Editing a minibinder against a Weissella transcriptional repressor

The target was a transcriptional repressor from Weissella, or possibly one domain of it: MAQPTMVDDYQAALVTLQEAGHKLTAPRKTILHYLVSTDQYPTADMIYQDLLKQGHQYSLATIYNTLDILETCQLVLAIDSEQDGKRHYDYFGHPHYHVICVRCGRIADANNFDFSQLPNAASQATGYHIQNYEVMVKGLCPQCQERLATDQTEID

Its binding site was a largely helical surface bordered by loops and strand residues. The starting design was a 67-residue minibinder: MMIFPFRYDGDDYLIIIDPDADDDDLRAEVYVNGREVAAEDVQAYLESFYRLRHGDPDPPNPLRLPR

Modelled complex:
């Protein structure tokens, strides 16, 4: 059930913010809810524009300040894309992974692998207390694969 | 209250941010070389400051920080 899973993720993220000592202000709740709900890998500018469409007139400064807090709480992962030179943000409260096309920079989300045992396994192997993790897989998107097949030439 | 003094491109900046401001947006004051910027320009300065802080490139059509 996708709806109960998203609501559970958002509520758990709110608890994480409160346990870290942060007030649940309206901008913080709204931005977090947006990040939990989106399938996209937004930049700060994309967050701004999408919230504006929803009727929320938060400044970019407010969005960045909130992203700082969410990163500190390990609820959001910031990833720098070499393709567009921009910082992208992904909600980290749900186990999934990202596949980036090394040719065009397109990013796809995948959730067909259960990472729930990874923190425990890593802790057992190293004795470390595990705080978070990230998984990035590199490859070629279907469009770049098709271009190579059609061209039948090596692209440098 | 958060206070950010820094030097950028030959100018001295002082940005003062009230983290306990209203729910809608951050409240801030910006000074360039000791002179307070006009209220209508504050948001543009904050935007540029945060972009620098986060390592984001300038937007396609940014407001430039005045000298």
């Amino acid at each position: 059930m996708a709806q109960p899973t998203m609501v559970d993720d958002y509520q758990a993220a709110l608890v994480t913010l409160q346990e870290a000592g942060h007030k649940l202000t309206a901008p913080r709740k709204t931005i977090l809810h947006y990040l939990v709900s989106t399938d996209q890998y937004p930049t700060a500018d994309m967050i701004y524009q999408d919230l504006l469409k929803q009727g929320h007139q938060y400044s970019l400064a407010t969005i960045y300040n909130t992203l700082d807090i969410l990163e500190t709480c390990q609820l959001v992962l910031a990833i720098d894309s070499e393709q567009d030179g921009k910082r992208h943000y992904d909600y980290f409260g749900h186990p999934h992974y990202h596949v980036i096309c090394v040719r065009c920079g397109r990013i796809a989300d995948a959730n067909n692998f259960d990472f729930s045992q990874l923190p425990n396994a890593a802790s057992q192997a190293t004795g470390y207390h595990i705080q978070n993790y990230e998984v990035m897989v590199k490859g070629l998107c279907p469009q770049c694969q098709e271009r190579l097949a059609t061209d039948q030439t090596e692209i440098d | 209250m958060m206070i950010f003094p820094f030097r950028y491109d030959g100018d001295d900046y002082l940005i003062i941010i009230d983290p306990d401001a209203d729910d809608d947006d951050l409240r801030a004051e910006v000074y360039v070389n000791g002179r307070e910027v006009a209220a209508e320009d504050v948001q543009a300065y904050l935007e540029s400051f945060y972009r620098l802080r986060h390592g984001d490139p300038d937007p396609p059509n940014p407001l430039r920080l005045p000298r």

At the outset, binder L26, L46 and Y50 covered a helical patch formed by target A61, T62, Y64 and N65, while binder R51 and R53 formed salt bridges with target D45 and D68, respectively. All structures and binding effects described here were predicted by computation, and none was measured. Each round tested one binder edit against the best design so far.

1. M2Q changed a first-strand methionine that only grazed target N65. The edit was predicted to be very helpful and was kept. Glutamine hydrogen-bonded to N65, probably because its amide suited this polar partner better than a greasy side chain did.

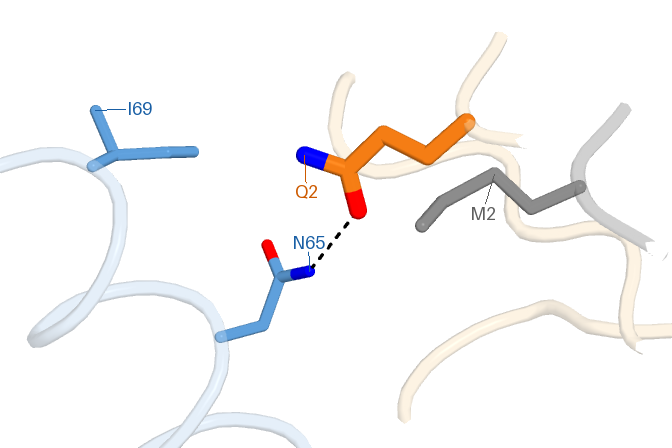
M2Q beside target N65 and I69, with the old side chain gray, the new one orange and target residues blue. Only one of the repeated predictions is pictured each time, with dashes for its possible hydrogen bonds; the description keeps to bonds found in a majority of the models.

2. D56N neutralized a loop aspartate that hydrogen-bonded to target Y64 but lay near the like charge of target D45. This was predicted to be harmful, so D56 stayed. Asparagine merely brushed target G85, K86 and R87. Losing the bond to Y64 may have outweighed any relief from repulsion.

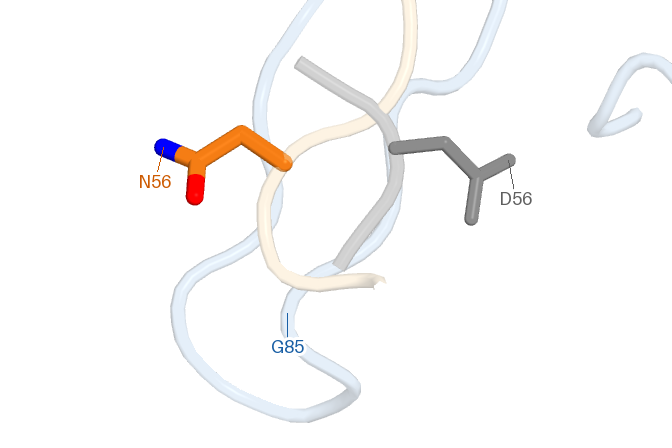
D56N near target G85, with the old binder laid onto the new pose.

3. R53K replaced a helix arginine that formed a salt bridge with target D68. Predicted to be helpful, it was carried forward. Lysine kept the positive charge and made the same bridge, so the contacts did not explain the gain.

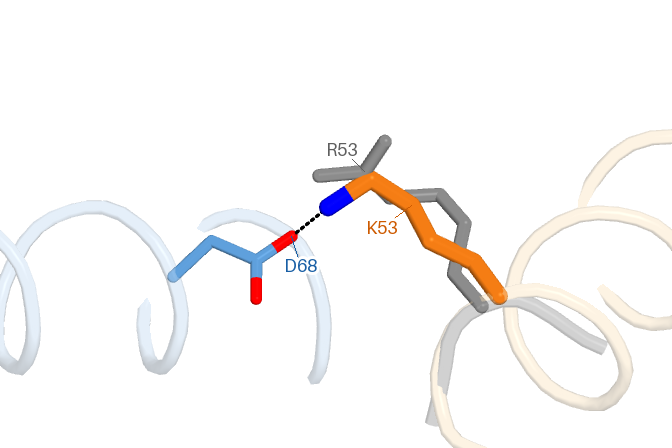
R53K beside target D68.

4. Q43N shortened a helix glutamine that hydrogen-bonded to target S59. The edit was predicted to be harmful and was dropped. Asparagine scarcely reached S59, suggesting that the amide needed the longer side chain. Binder D25 gained bonds to target S59 and T62, but binder D22 and D24 lost contacts.

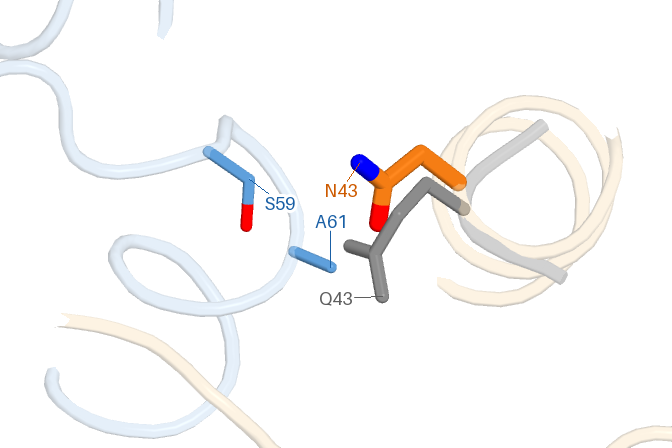
Q43N near target S59 and A61.

5. L65N made a loop leucine polar at a position with no steady target contact. A harmful effect was predicted, and leucine remained. Asparagine also made no lasting contact, yet binder D22 and D24 lost interactions while D23 and D25 gained others, hinting at an indirect effect on that loop.

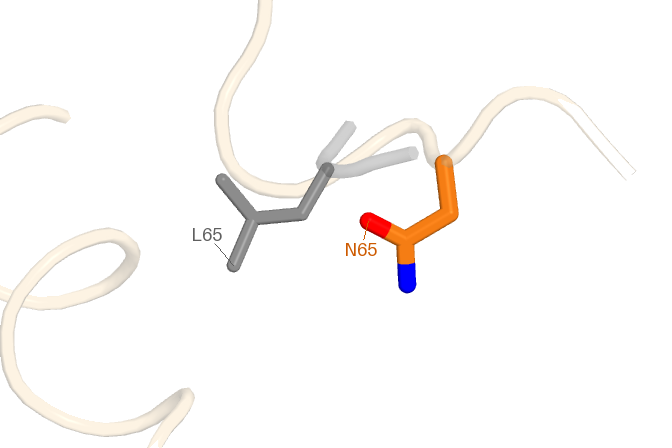
L65N with the old binder laid onto the new pose and no target residue close enough to draw.

6. D22E lengthened a loop aspartate that rested against target T25 and hydrogen-bonded to the backbone of target A26. It was predicted to be harmful and was set aside. Glutamate preserved the charge and these contacts, leaving the cost unexplained.

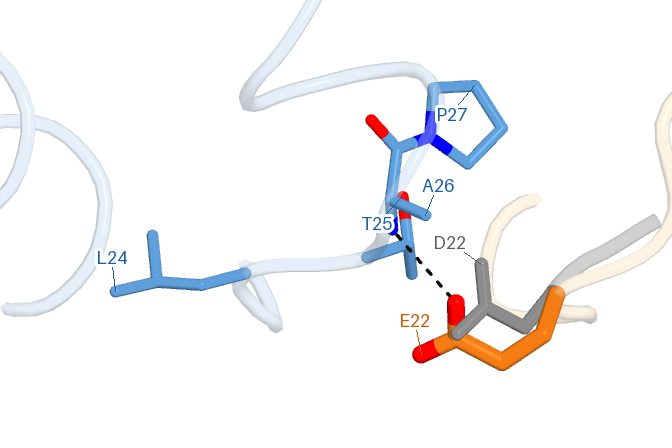
D22E beside target L24, T25, A26 and P27.

7. I15A trimmed a second-strand isoleucine that had no stable contact with the target. The change was predicted to be very harmful and was discarded. Alanine made none either, and binder D22 and D24 lost contacts as D25 gained some. Isoleucine's bulk may have supported the fold that positioned this loop.

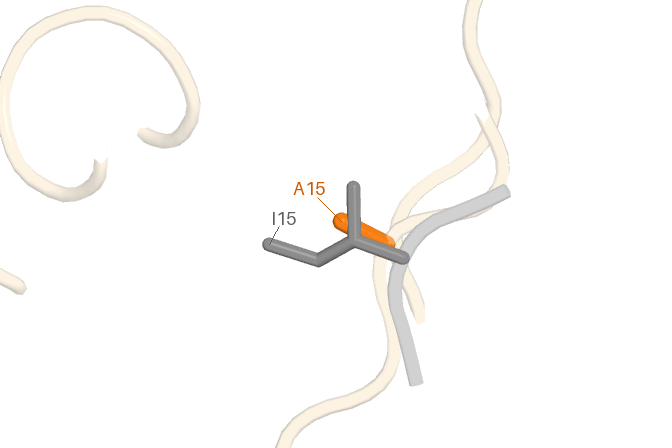
I15A, with no target residue near enough to show.

8. A28G removed the methyl group of a third-strand alanine that did not steadily touch the target. Predicted to be very harmful, it went no further. Glycine added no contact, and interactions again shifted from binder D22 and D24 toward D25. Its flexibility plausibly destabilized the strand.

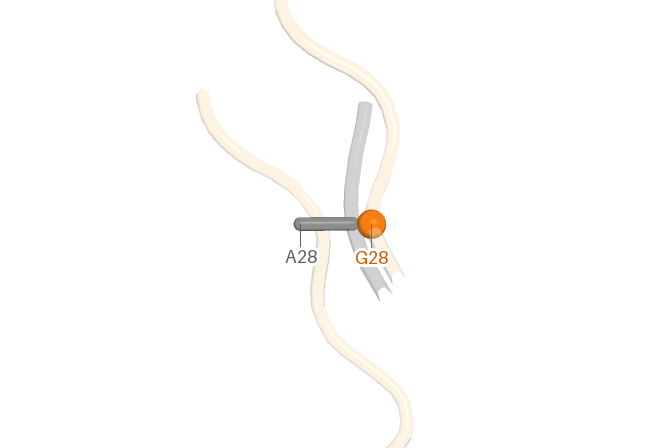
A28G, with no target residue within drawing distance.

9. D20S replaced a loop aspartate that lay against target K23 and formed a salt bridge with target R28. A very harmful effect was predicted, so aspartate was retained. Serine only skimmed target K23, T25 and R28, and binder D22 and D24 also lost contacts. The charge pair had probably anchored the loop.

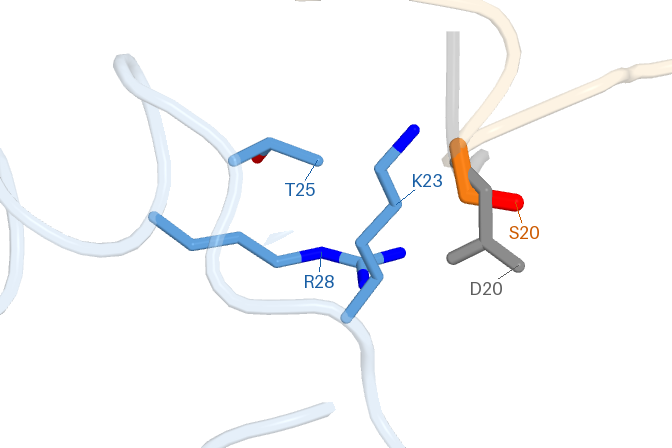
D20S near target K23, T25 and R28.

10. A21S added a hydroxyl to a loop alanine in glancing contact with target T25. This edit was predicted to be helpful and joined M2Q and R53K. Serine only brushed target T25 and P27, but binder D22 gained packing against target A26, and the backbone of binder D24 gained a hydrogen bond to target S59. The benefit may have come from a better-seated loop.

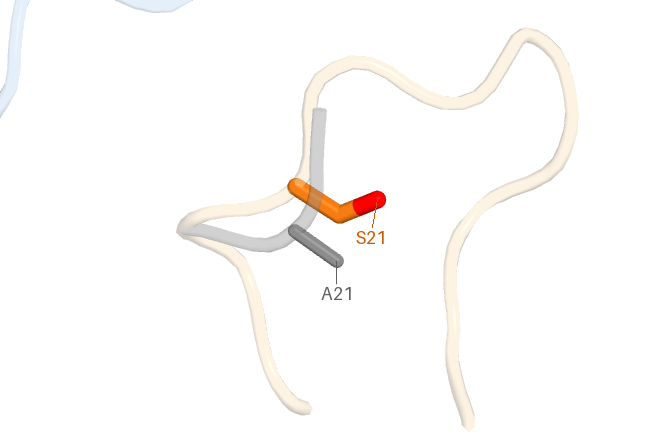
A21S, with no target residue close enough to appear.

11. E47V exchanged a helix glutamate that leaned on target L60 for a branched hydrophobic residue. It was predicted to be harmless but brought no gain, so E47 stayed. Valine also packed against L60, suggesting that this contact did not need a charge, although binder Y50 lost its packing against target A61.

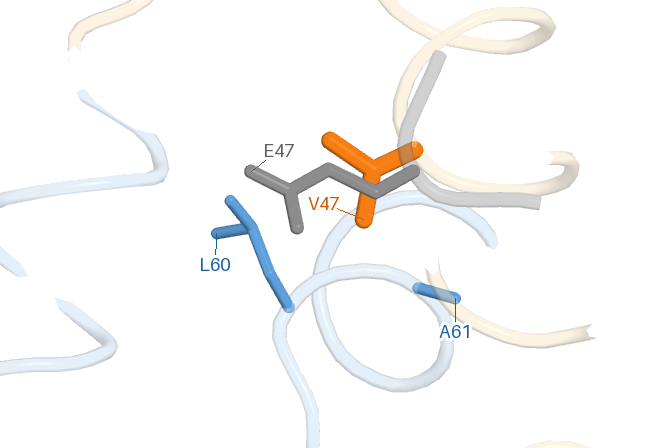
E47V beside target L60 and A61.

12. L26Y enlarged a loop leucine that nestled against target A61, T62 and N65 and hydrogen-bonded through its backbone to T62. The edit was predicted to be very harmful and was rejected. Tyrosine still touched T62 and N65 but lost A61 and the backbone bond, while binder D22 traded target T25 and A26 for K23. The ring was probably too bulky for this spot.

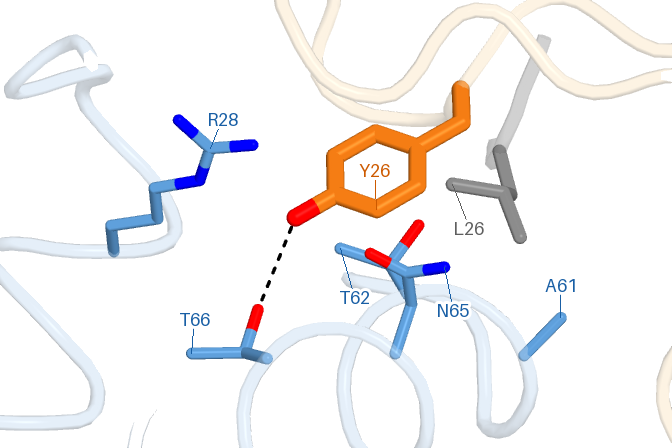
L26Y among target R28, A61, T62, N65 and T66.

13. Q2R put a long, charged side chain in place of the glutamine bonded to target N65. Predicted to be harmful, it was not kept. Arginine found no steady partner, and binder Y50 also lost its hydrogen bond to N65, though the backbone of binder P19 gained one. A neutral amide seemed a better match than either arginine or methionine.

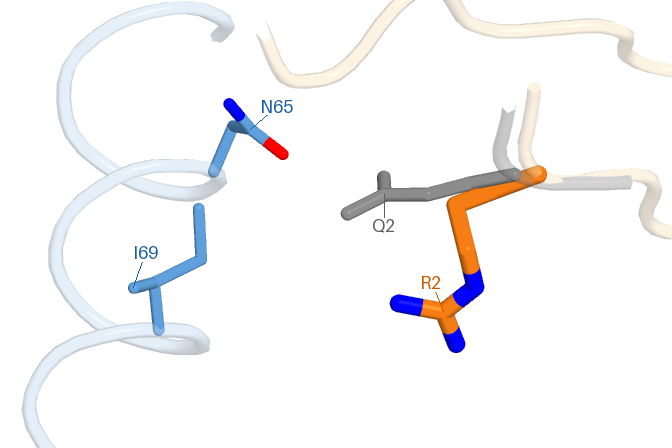
Q2R near target N65 and I69.

14. D24Y replaced a loop aspartate that packed against target Q57 and Y58 and used its backbone to hydrogen-bond to target S59 and T62. The predicted effect was neutral, and the best design so far stood. Tyrosine kept these contacts and reached target H56, while binder D22 lost its packing against target T25. Bonding through the backbone likely made the position tolerant.

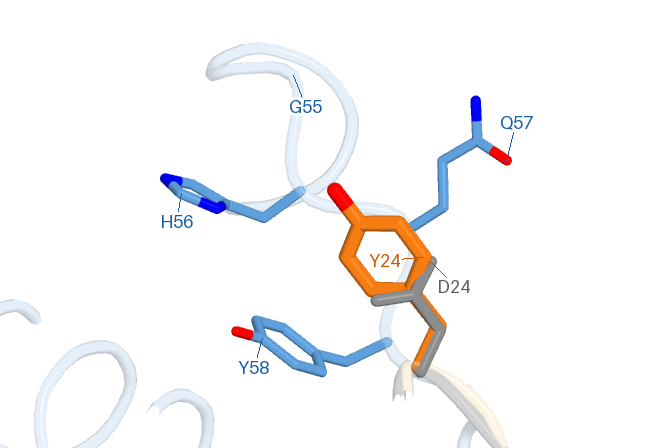
D24Y beside target G55, H56, Q57 and Y58.

15. D20Q substituted a neutral amide for the aspartate that touched target K23 and paired with target R28. This was predicted to be very harmful, and D20 remained. Glutamine hydrogen-bonded to R28 and the K23 backbone, but the salt bridge disappeared, as did the contacts gained in round 10. Taken with D20S, this suggested that the negative charge mattered.

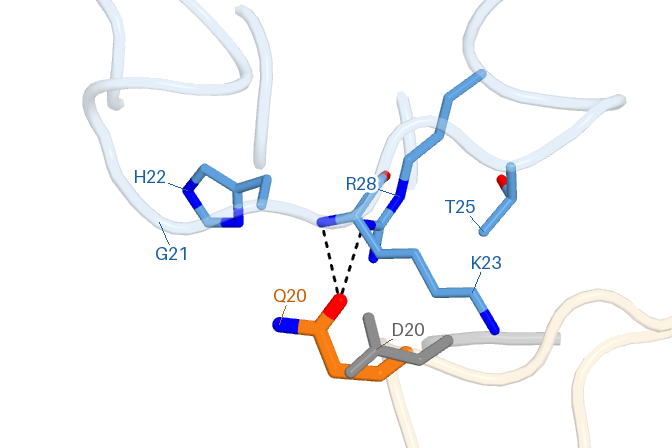
D20Q near target K23, T25 and R28.

16. I17V shortened a second-strand isoleucine that lightly touched target N65. It was predicted to be harmless, with no advantage, and was not adopted. Valine made the same faint contact, although binder D56 lost its bond to the backbone of target R87. Its similar branched shape probably preserved the strand's packing.

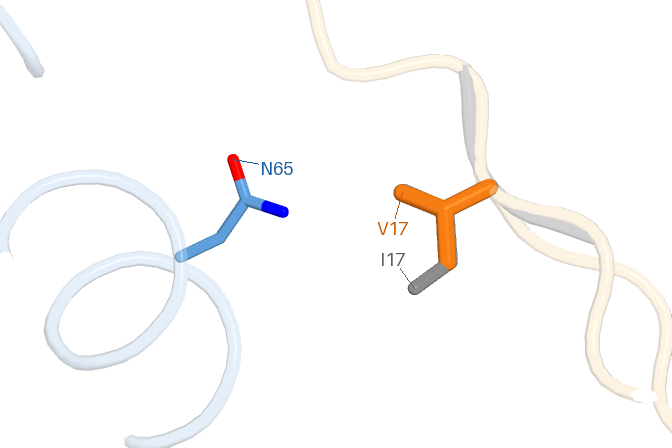
I17V near target N65.

The best design overall carried M2Q/A21S/R53K. It was predicted to be far better than the start, with a confidently modelled interface: MQIFPFRYDGDDYLIIIDPDSDDDDLRAEVYVNGREVAAEDVQAYLESFYRLKHGDPDPPNPLRLPR

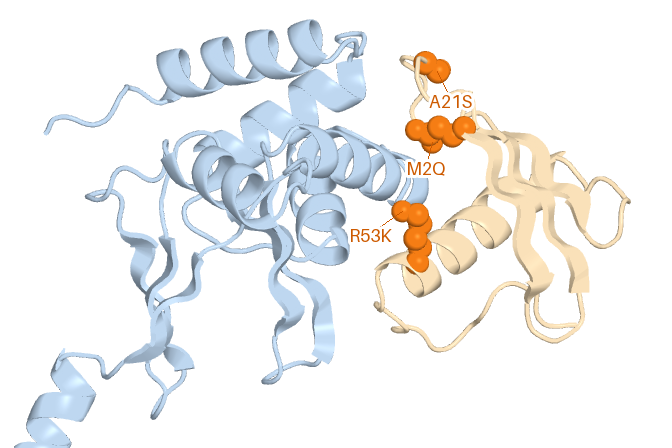
The final complex, with the target pale blue, the binder pale orange and the side chains changed by M2Q/A21S/R53K as orange spheres.

Against this target, the predictions favored a binder with glutamine at position 2 to meet target N65, aspartate at 20 to pair with target R28, and leucine at 26 to fit against target A61, T62 and N65. They also preferred aspartate at binder 22 and 56, glutamine at 43, serine at 21 and lysine at 53, opposite target D68. Binder L46, Y50, R51 and H54 were never edited, but supplied packing around target A61 and Y64 and polar links to target D45, N65, D68 and Y89. Binder positions 17, 24 and 47 tolerated the alternatives tried.

The predictions disfavored removing the charge at binder 20 or 56, lengthening 22, shortening 43, and placing tyrosine at 26 or arginine at 2. They also favored keeping binder I15, A28 and L65, which made no steady target contact but may have held the binding loop in place.